Our target is an acyl carrier protein from Bacillota, a small helical protein of the kind that holds growing acyl chains during biosynthesis. The site is mostly helical, with an exposed hydrophobic stretch flanked by acidic side chains. The binder is a nanobody, and each chain is numbered sequentially, not by an antibody scheme. Every structure and binding effect here is inferred by computation, not observed.

Here is the target: MDKLLEILQEVNETVDYTKEEHLIDKGILDSLAILALVTEIENEFDIEISPINLVPANFNSMESLMAMINQIKEEQ

And here is the starting nanobody: QVQLVETGGGSVQAGDSLTLSCAASERTLSTWVTGWYRQVPGKEREPVAALLPSNGMTNYADSVEGRFTISRDNAKNTMYLRMSSLKPEDTAVYYCAALWFSRGERMRYYWGQGTQVTVSS

A model of the two together, with the target as the first chain:
């Protein structure tokens, strides 16, 4: 969780990721930021994120992102 | 500093195709994402397409999916947006963008100056 927070802060340090639940819906994560985030998450957590996972439900909050990461790690 | 220069804009008719080019002033590193945005006067700039060069992953706006293709020629350090089946709604200023990222540092956006695309009925 702490590593994911650090990565999200690289996108925008002014957001409270412990409370924000609309990262996609509010435009905090745009198309370019999503791909950069995917790259850093893949490297940090040693996972491969397939394009099917690039949906708002997975990216709208830090908690949904962490749940996606954990699910992918279990499948590998 | 990365400088981005768009070319290829112009006026076309609905149903036509047009290819935009974006030349970067220096080689992009593996820590770059590249893409296209567009802006209609009076509205916010909206994403169109993005490409992660390291593995070819792409992301398209729903309104252009199936009609637009983003690609890159690494030898020329140039990115392209092939637009087909153009509609009047695609009329906008198109901006090339690059997002630099490195673990432990704030992500940074670089923008071109834009190229006008006009699609007539």
């Amino acid at each position: 969780m702490d590593k994911l927070l650090e990565i999200l802060q690289e996108v925008n340090e002014t957001v409270d990721y412990t409370k924000e639940e609309h990262l996609i819906d509010k435009g905090i994560l745009d198309s370019l930021a999503i791909l950069a985030l995917v790259t850093e998450i893949e490297n940090e957590f040693d996972i491969e994120i397939s394009p099917i996972n690039l949906v708002p439900a997975n990216f709208n909050s830090m908690e949904s992102l962490m749940a996606m990461i954990n699910q992918i790690k279990e499948e590998q | 500093q990365v400088q981005l220069v768009e070319t290829g804009g112009g006026s076309v008719q609905a149903g036509d195709s047009l290819t935009l080019s974006c030349a970067a002033s220096e080689r992009t590193l593996s820590t770059w994402v590249t893409g296209w945005y567009r802006q209609v006067p009076g509205k916010e700039r909206e994403p169109v397409a993005a490409l992660l060069p390291s593995n070819g992953m792409t992301n398209y706006a729903d309104s252009v999916e199936g009609r637009f293709t983003i690609s890159r020629d690494n030898a020329k350090n140039t990115m392209y947006l092939r637009m087909s089946s153009l509609k009047p709604e695609d009329t906008a200023v198109y901006y090339c963008a690059a997002l630099w990222f490195s673990r432990g540092e704030r992500m940074r956006y670089y923008w071109g100056q834009g190229t006008q695309v006009t699609v007539s009925s």

At the outset, the nanobody's CDR1 and CDR2 cover the target's Leu32 and Leu35, while CDR3 reaches across Ala36 toward a cluster of glutamates. Each candidate mutates the current lead, the best nanobody so far, and is compared with it.

We begin with L52W+F101I+G104F+R106H. The binder's Leu52 rests on the target's Leu35, and Phe101 on Ala36, Thr39 and Glu40. Gly104 makes a backbone hydrogen bond to the target's Glu10, and Arg106 pairs with Glu13. This candidate ranks far lower, with no reliable pose. Large aromatics may crowd the interface, but we cannot single out one mutation.

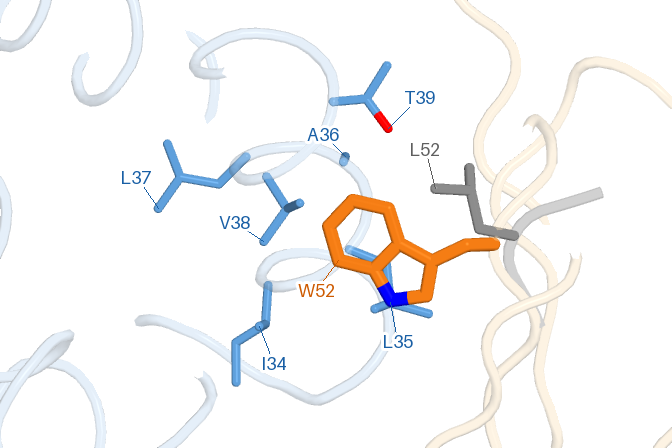
L52W overlaid on the lead's pose near the target's Leu35 and Thr39, with the old side chain gray, the new one orange and target residues blue. Each close-up shows one of several predicted models, with close polar atoms joined by dashes; the discussion ignores those that don't recur across predictions.

Next is A97L+L99K+F101Y+G104E. The binder's Ala97 grazes the target's Leu32, Leu99 lies against Leu32 and Ala33, and Phe101 and Gly104 sit as before. By the model, it is far less likely to bind, and its placement is uncertain. Lysine would bring charge onto a hydrophobic patch, and glutamate would face the acidic Glu10. Either could be costly.

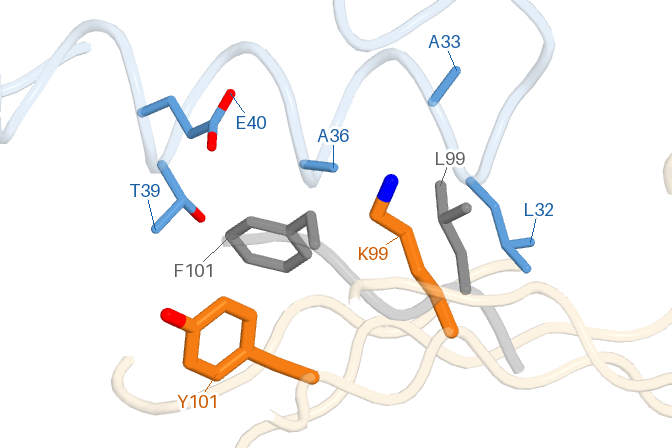
F101Y and L99K overlaid on the lead's pose, with the target's Leu32, Ala33 and Ala36.

Now take G104N alone, at the glycine whose backbone bonds to the target's Glu10. The design ranks far lower, and no dependable complex emerges. Glycine allows tight turns and close approaches, so this loop may need a residue without a side chain. That could also account for both earlier results.

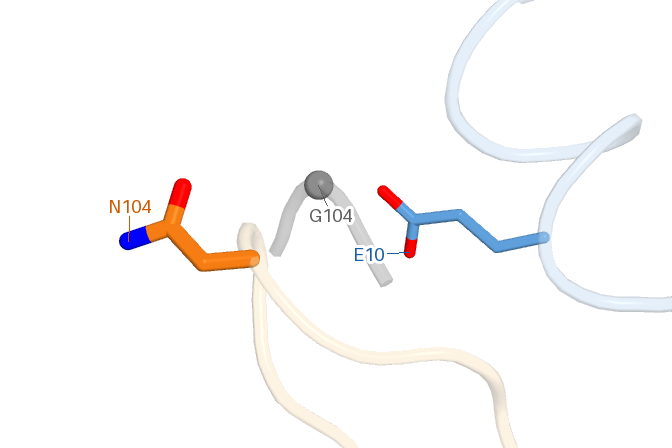
G104N overlaid on the lead's pose beside the target's Glu10.

In F101Y+S102D+E105L, the phenylalanine over the target's Ala36 changes along with two peripheral residues: Ser102, near the target's Glu10 and Glu40, and Glu105, near Glu10. The result ranks far lower, without a settled pose. An aspartate beside those glutamates might be repelled, though it is not tested alone.

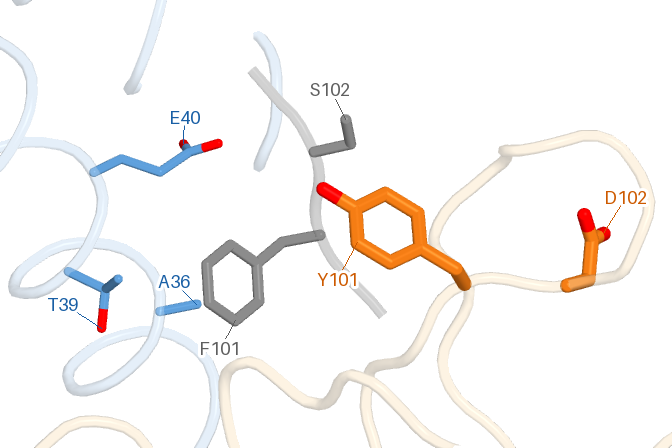
F101Y and S102D overlaid on the lead's pose by the target's Ala36, Thr39 and Glu40.

With A98H+R103S+R106N, we change an alanine that skims the target's Leu32, and two arginines. Arg103 forms salt bridges with the target's Glu6, Glu10 and Glu44, leans on Ile7 and bonds through the backbone to Glu40. Arg106 pairs with Glu13. Binding is far less likely, by the model, which cannot place the nanobody with confidence. Removing positive charge from an acidic surface is a plausible cause.

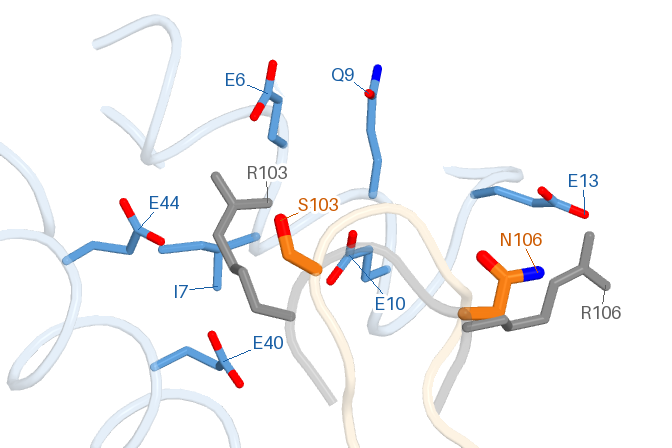
R103S and R106N with the target's Glu6, Glu10, Glu13 and Glu44.

L51I rearranges the branching of a CDR2 side chain that only brushes the target's Leu35. It ranks lower. Isoleucine keeps that faint contact, but the binder's Asn59 loses its hydrogen bond to the target's Ser31, and Arg103 trades its backbone bond to Glu40 for simple packing. Branching nearer the backbone may shift the loop and, with it, the whole fit.

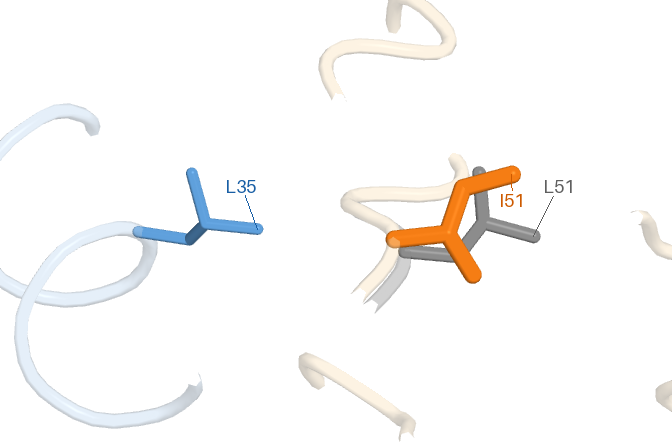
L51I beside the target's Leu35.

Then comes L99F+F101I+S102G+R106I. The first two residues cover the target's surface from Leu32 to Glu40, Ser102 sits at the fringe, and Arg106 reaches the target's Glu13. This one ranks far lower and has no trustworthy pose. The replacements at 99 and 101 are still hydrophobic, so shape may matter there, although the added glycine could also loosen the loop.

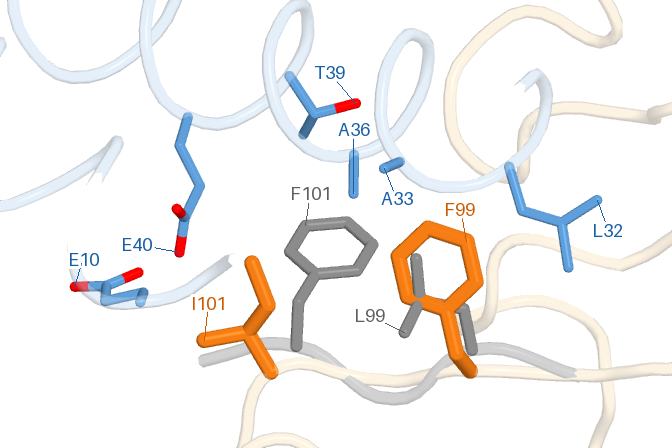
F101I and L99F overlaid on the lead's pose, with the target's Leu32, Ala33 and Ala36.

G35R+A50K+E105N alters Gly35, lightly touching the target's Leu32; Ala50, set against Ser31 and Leu32; and Glu105, at the edge of Glu10. The model makes it far less likely to bind and leaves its position unresolved. Long, charged side chains probably cannot fit where tiny ones make room for the target's leucine.

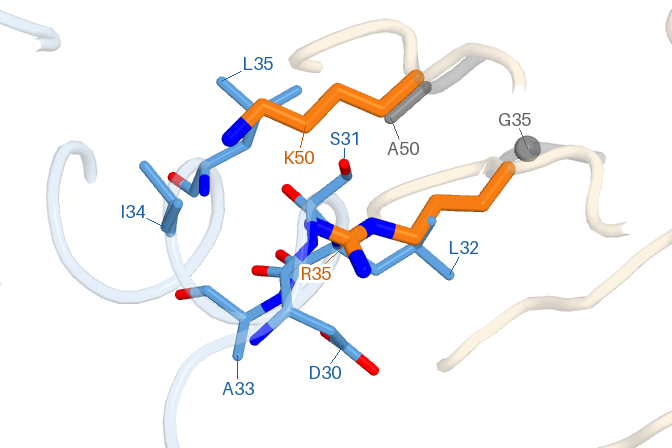
A50K and G35R overlaid on the lead's pose around the target's Ser31 and Leu32.

Consider V33M+R103D+Y109K. The binder's Val33 nestles among the target's Leu32, Leu35 and Ala36, Arg103 holds the glutamate cluster, and Tyr109 hydrogen-bonds to Asp30 while touching Leu32. The ranking is far lower, with no convincing complex. Reversing the charge at 103 is an obvious suspect, but the other mutations also disturb substantial contacts.

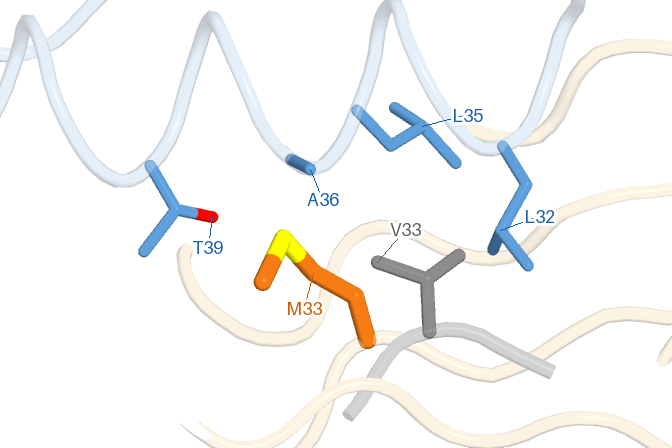
V33M with the target's Leu32, Leu35, Ala36 and Thr39.

R106P replaces the arginine that lies along the target's Glu13 and forms a salt bridge with it. The candidate ranks higher and becomes the current lead. Proline merely grazes the target's Glu10, and the binder's Leu99 loses touch with Ala33, so the contacts do not explain the gain. Perhaps proline steadies the CDR3 turn, and an exposed salt bridge was worth little.

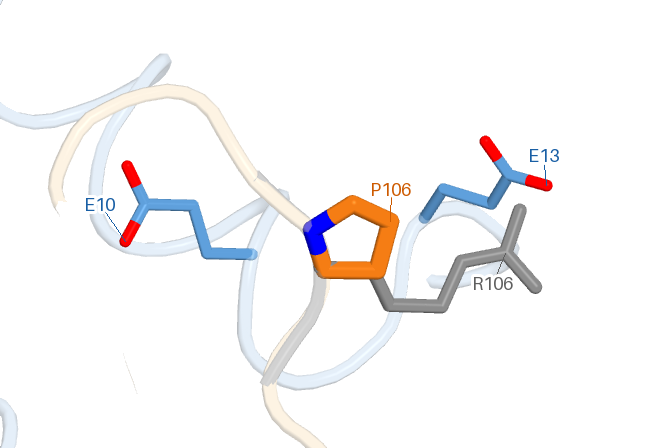
R106P near the target's Glu10 and Glu13.

Keeping that proline, we turn to R103W, at the arginine bridging the target's Glu6, Glu10 and Glu44. It is far less likely to bind, by the model, and no firm pose is found. Tryptophan offers bulk but no charge. Together with the serine and aspartate variants, this suggests that the cluster needs a positive partner.

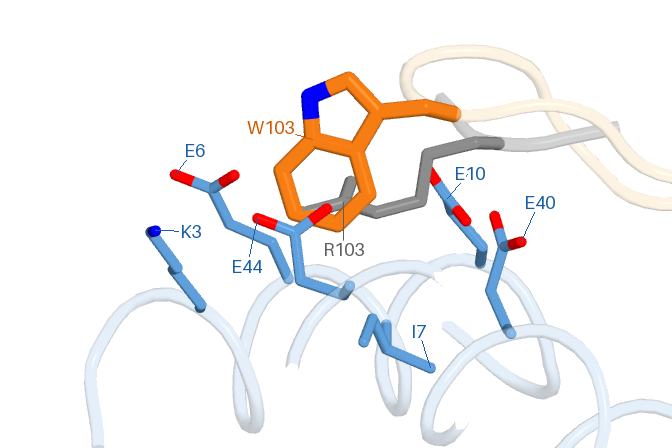
R103W among the target's Glu6, Ile7, Glu10 and Glu44.

In G35V+T58L+Y109R, Gly35 and Thr58 have only glancing contact with the target's Leu32 and Leu35, respectively, while Tyr109 engages Asp30 and Leu32. The combination ranks far lower, its docking uncertain. Arginine could in principle pair with Asp30, but it lacks tyrosine's ring, and valine may crowd Leu32.

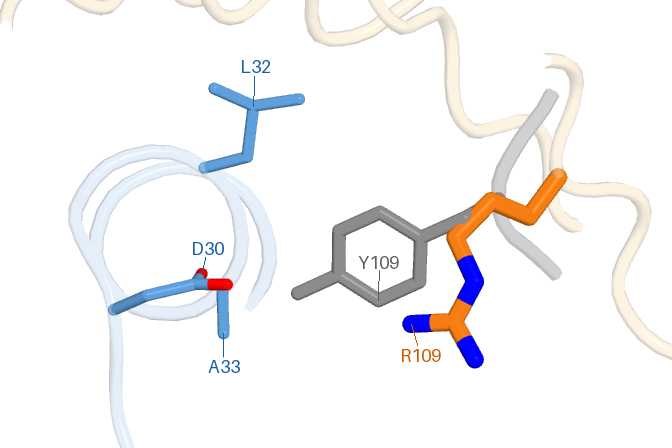
Y109R overlaid on the lead's pose by the target's Asp30, Leu32 and Ala33.

M107G removes a side chain that lies across the target's Glu10, Val11 and Ala36, at a position bonded backbone to backbone with Glu10. The design ranks far lower and lacks a credible pose. Glycine could still make that bond, so the likely losses are hydrophobic filling and loop stiffness.

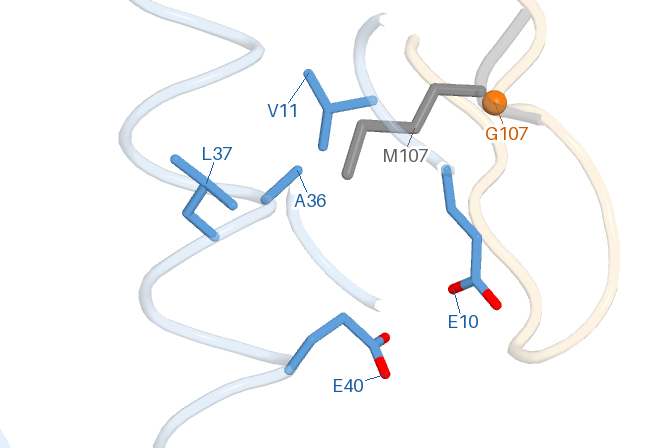
M107G with the target's Glu10, Val11 and Ala36.

A98K lengthens a residue that just reaches the target's Leu32. The ranking is about the same, and the mutation is not kept. Lysine has the same marginal contact, while the binder's Leu99 regains the target's Ala33. The new side chain probably points away from the interface.

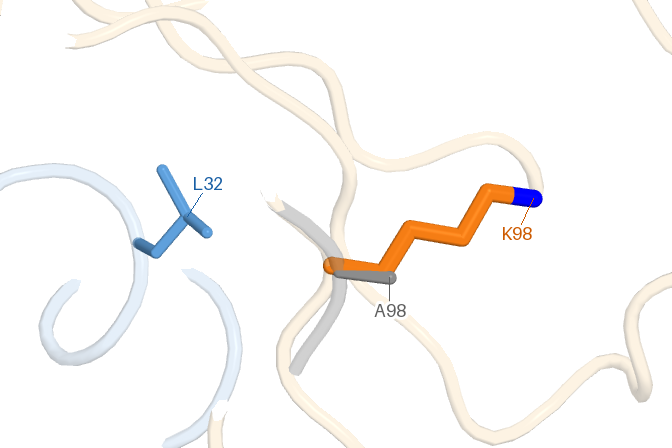
A98K near the target's Leu32.

F101Y+S102Y+G104D+Y109L spans CDR3, from the ring over the target's Ala36, through the serine and glycine by Glu10, to the tyrosine bonded to Asp30. By the model, binding becomes far less likely, and no pose is well supported. Losing Gly104 might suffice, as we saw with asparagine, and leucine cannot supply tyrosine's hydrogen bond.

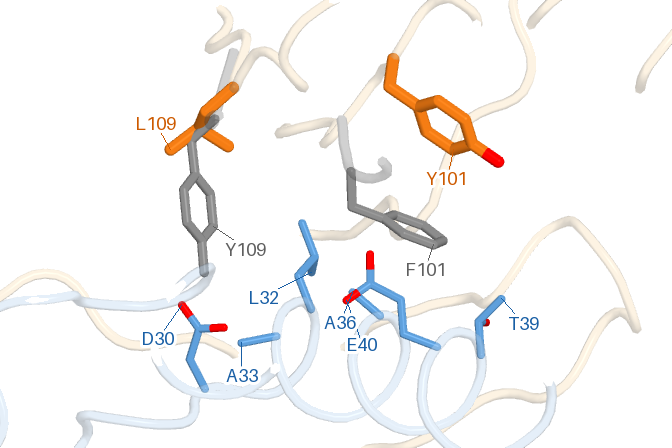
Y109L and F101Y overlaid on the lead's pose, with the target's Asp30, Leu32, Ala36 and Thr39.

Now W32Y+F101Y+S102R+M107F. The binder's Trp32 has no lasting contact with the target. Phe101 covers the target's Ala36, Thr39 and Glu40, Ser102 skirts Glu10 and Glu40, and Met107 lies on Glu10, Val11 and Ala36. This candidate ranks higher and takes over as the current lead.

Phe107 keeps methionine's contacts, including the backbone bond, and adds the target's Ala33, perhaps filling the space better. Tyr101 sits as phenylalanine did, and Tyr32 stays clear of the target. Arg102 makes little contact, though its charge may suit the nearby glutamates. We cannot apportion the credit, but Tyr101 is evidently tolerated, which points to other mutations in the earlier candidates that carried it.

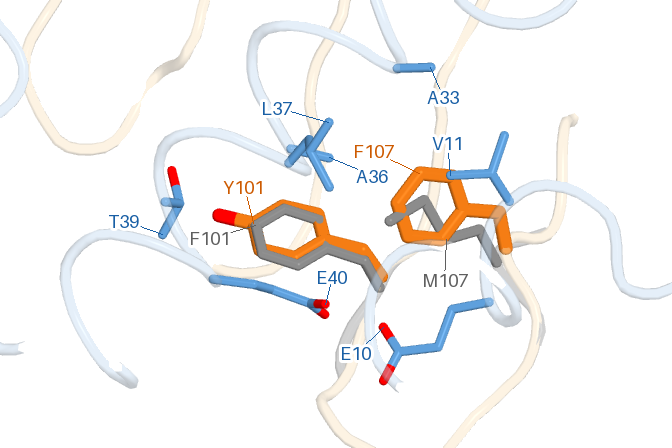
M107F and F101Y with the target's Val11, Ala33, Ala36 and Thr39.

From there, A50E+L51F+L99I changes the alanine against the target's Ser31 and Leu32, the leucine brushing Leu35, and the leucine on Leu32 and Ala33. It ranks far lower, with no assured placement. Glutamate would put charge in a tight spot near the target's Asp30, and position 51 has already proved sensitive to a subtler change.

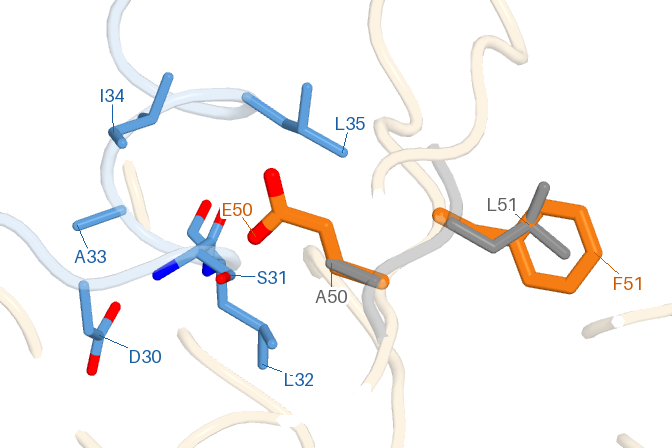
A50E and L51F overlaid on the lead's pose by the target's Asp30, Ser31, Leu32 and Leu35.

T34I+L52N+N55S involves a threonine just within reach of the target's Leu32, a leucine resting on Leu35, and an asparagine with no persistent target contact. The model finds it more likely to bind, and all three mutations are kept.

Asn52 still touches the target's Leu35, and now hydrogen-bonds to its backbone and to Thr39. Ile34 remains marginal and Ser55 stays off the target, while the binder's Tyr37 loses its packing against Asp30 but keeps the hydrogen bond. A compact polar residue seems to suit this edge of the hydrophobic patch, although its contribution is not isolated.

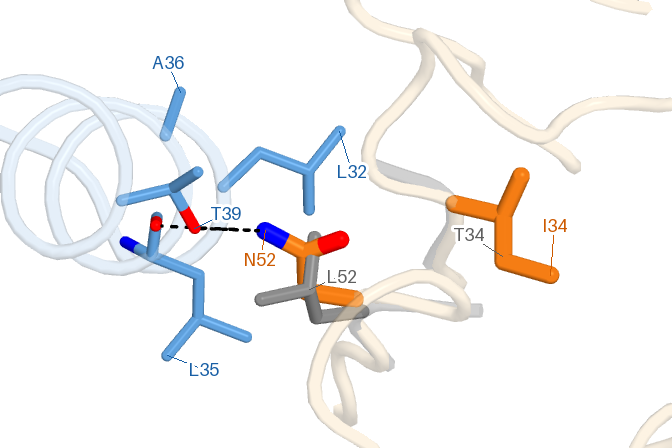
L52N and T34I with the target's Leu32, Leu35 and Thr39.

That design is the best overall. It carries W32Y+T34I+L52N+N55S+F101Y+S102R+R106P+M107F, ranks far higher than the start, and has a confidently predicted interface.

Its sequence is: QVQLVETGGGSVQAGDSLTLSCAASERTLSTYVIGWYRQVPGKEREPVAALNPSSGMTNYADSVEGRFTISRDNAKNTMYLRMSSLKPEDTAVYYCAALWYRRGEPFRYYWGQGTQVTVSS

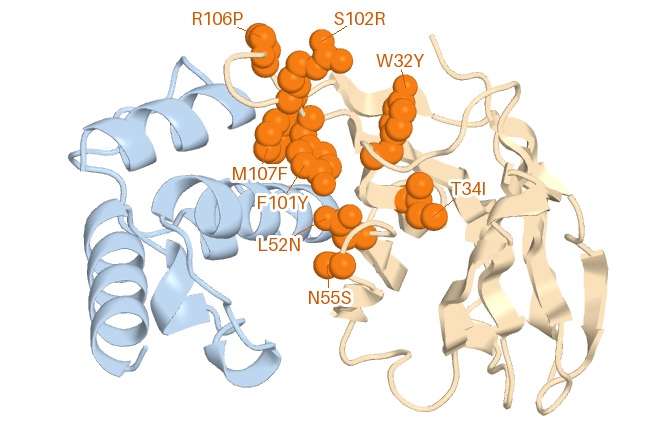
The final complex, with the target pale blue, the nanobody pale orange and side chains that differ from the start as orange spheres.

So what does this target want? The predictions favor a close, uncharged fit around its Leu32 and Leu35, supplied by the binder's Val33, Ala50, Met57 and Leu99, with Gly35 leaving room. They favor an aromatic ring at binder position 101 and a substantial hydrophobic side chain at 107, both over the target's Ala36.

Around that core, the favored design uses Tyr37 and Tyr109 to hydrogen-bond with the target's Asp30, and Asn52 to reach Thr39 and the Leu35 backbone. Single mutations give the clearest evidence: keep the binder's Arg103 in the glutamate cluster, Gly104 beside the target's Glu10, bulk at 107 and leucine at 51, and prefer proline to arginine at 106.

The combined mutations argue, less directly, against charge or added bulk near the target's Leu32 and against acidic residues facing its glutamates. On this acidic surface, the predictions reward positive charge where it meets clustered partners, and a snug, well-supported loop more than an extra salt bridge at the rim.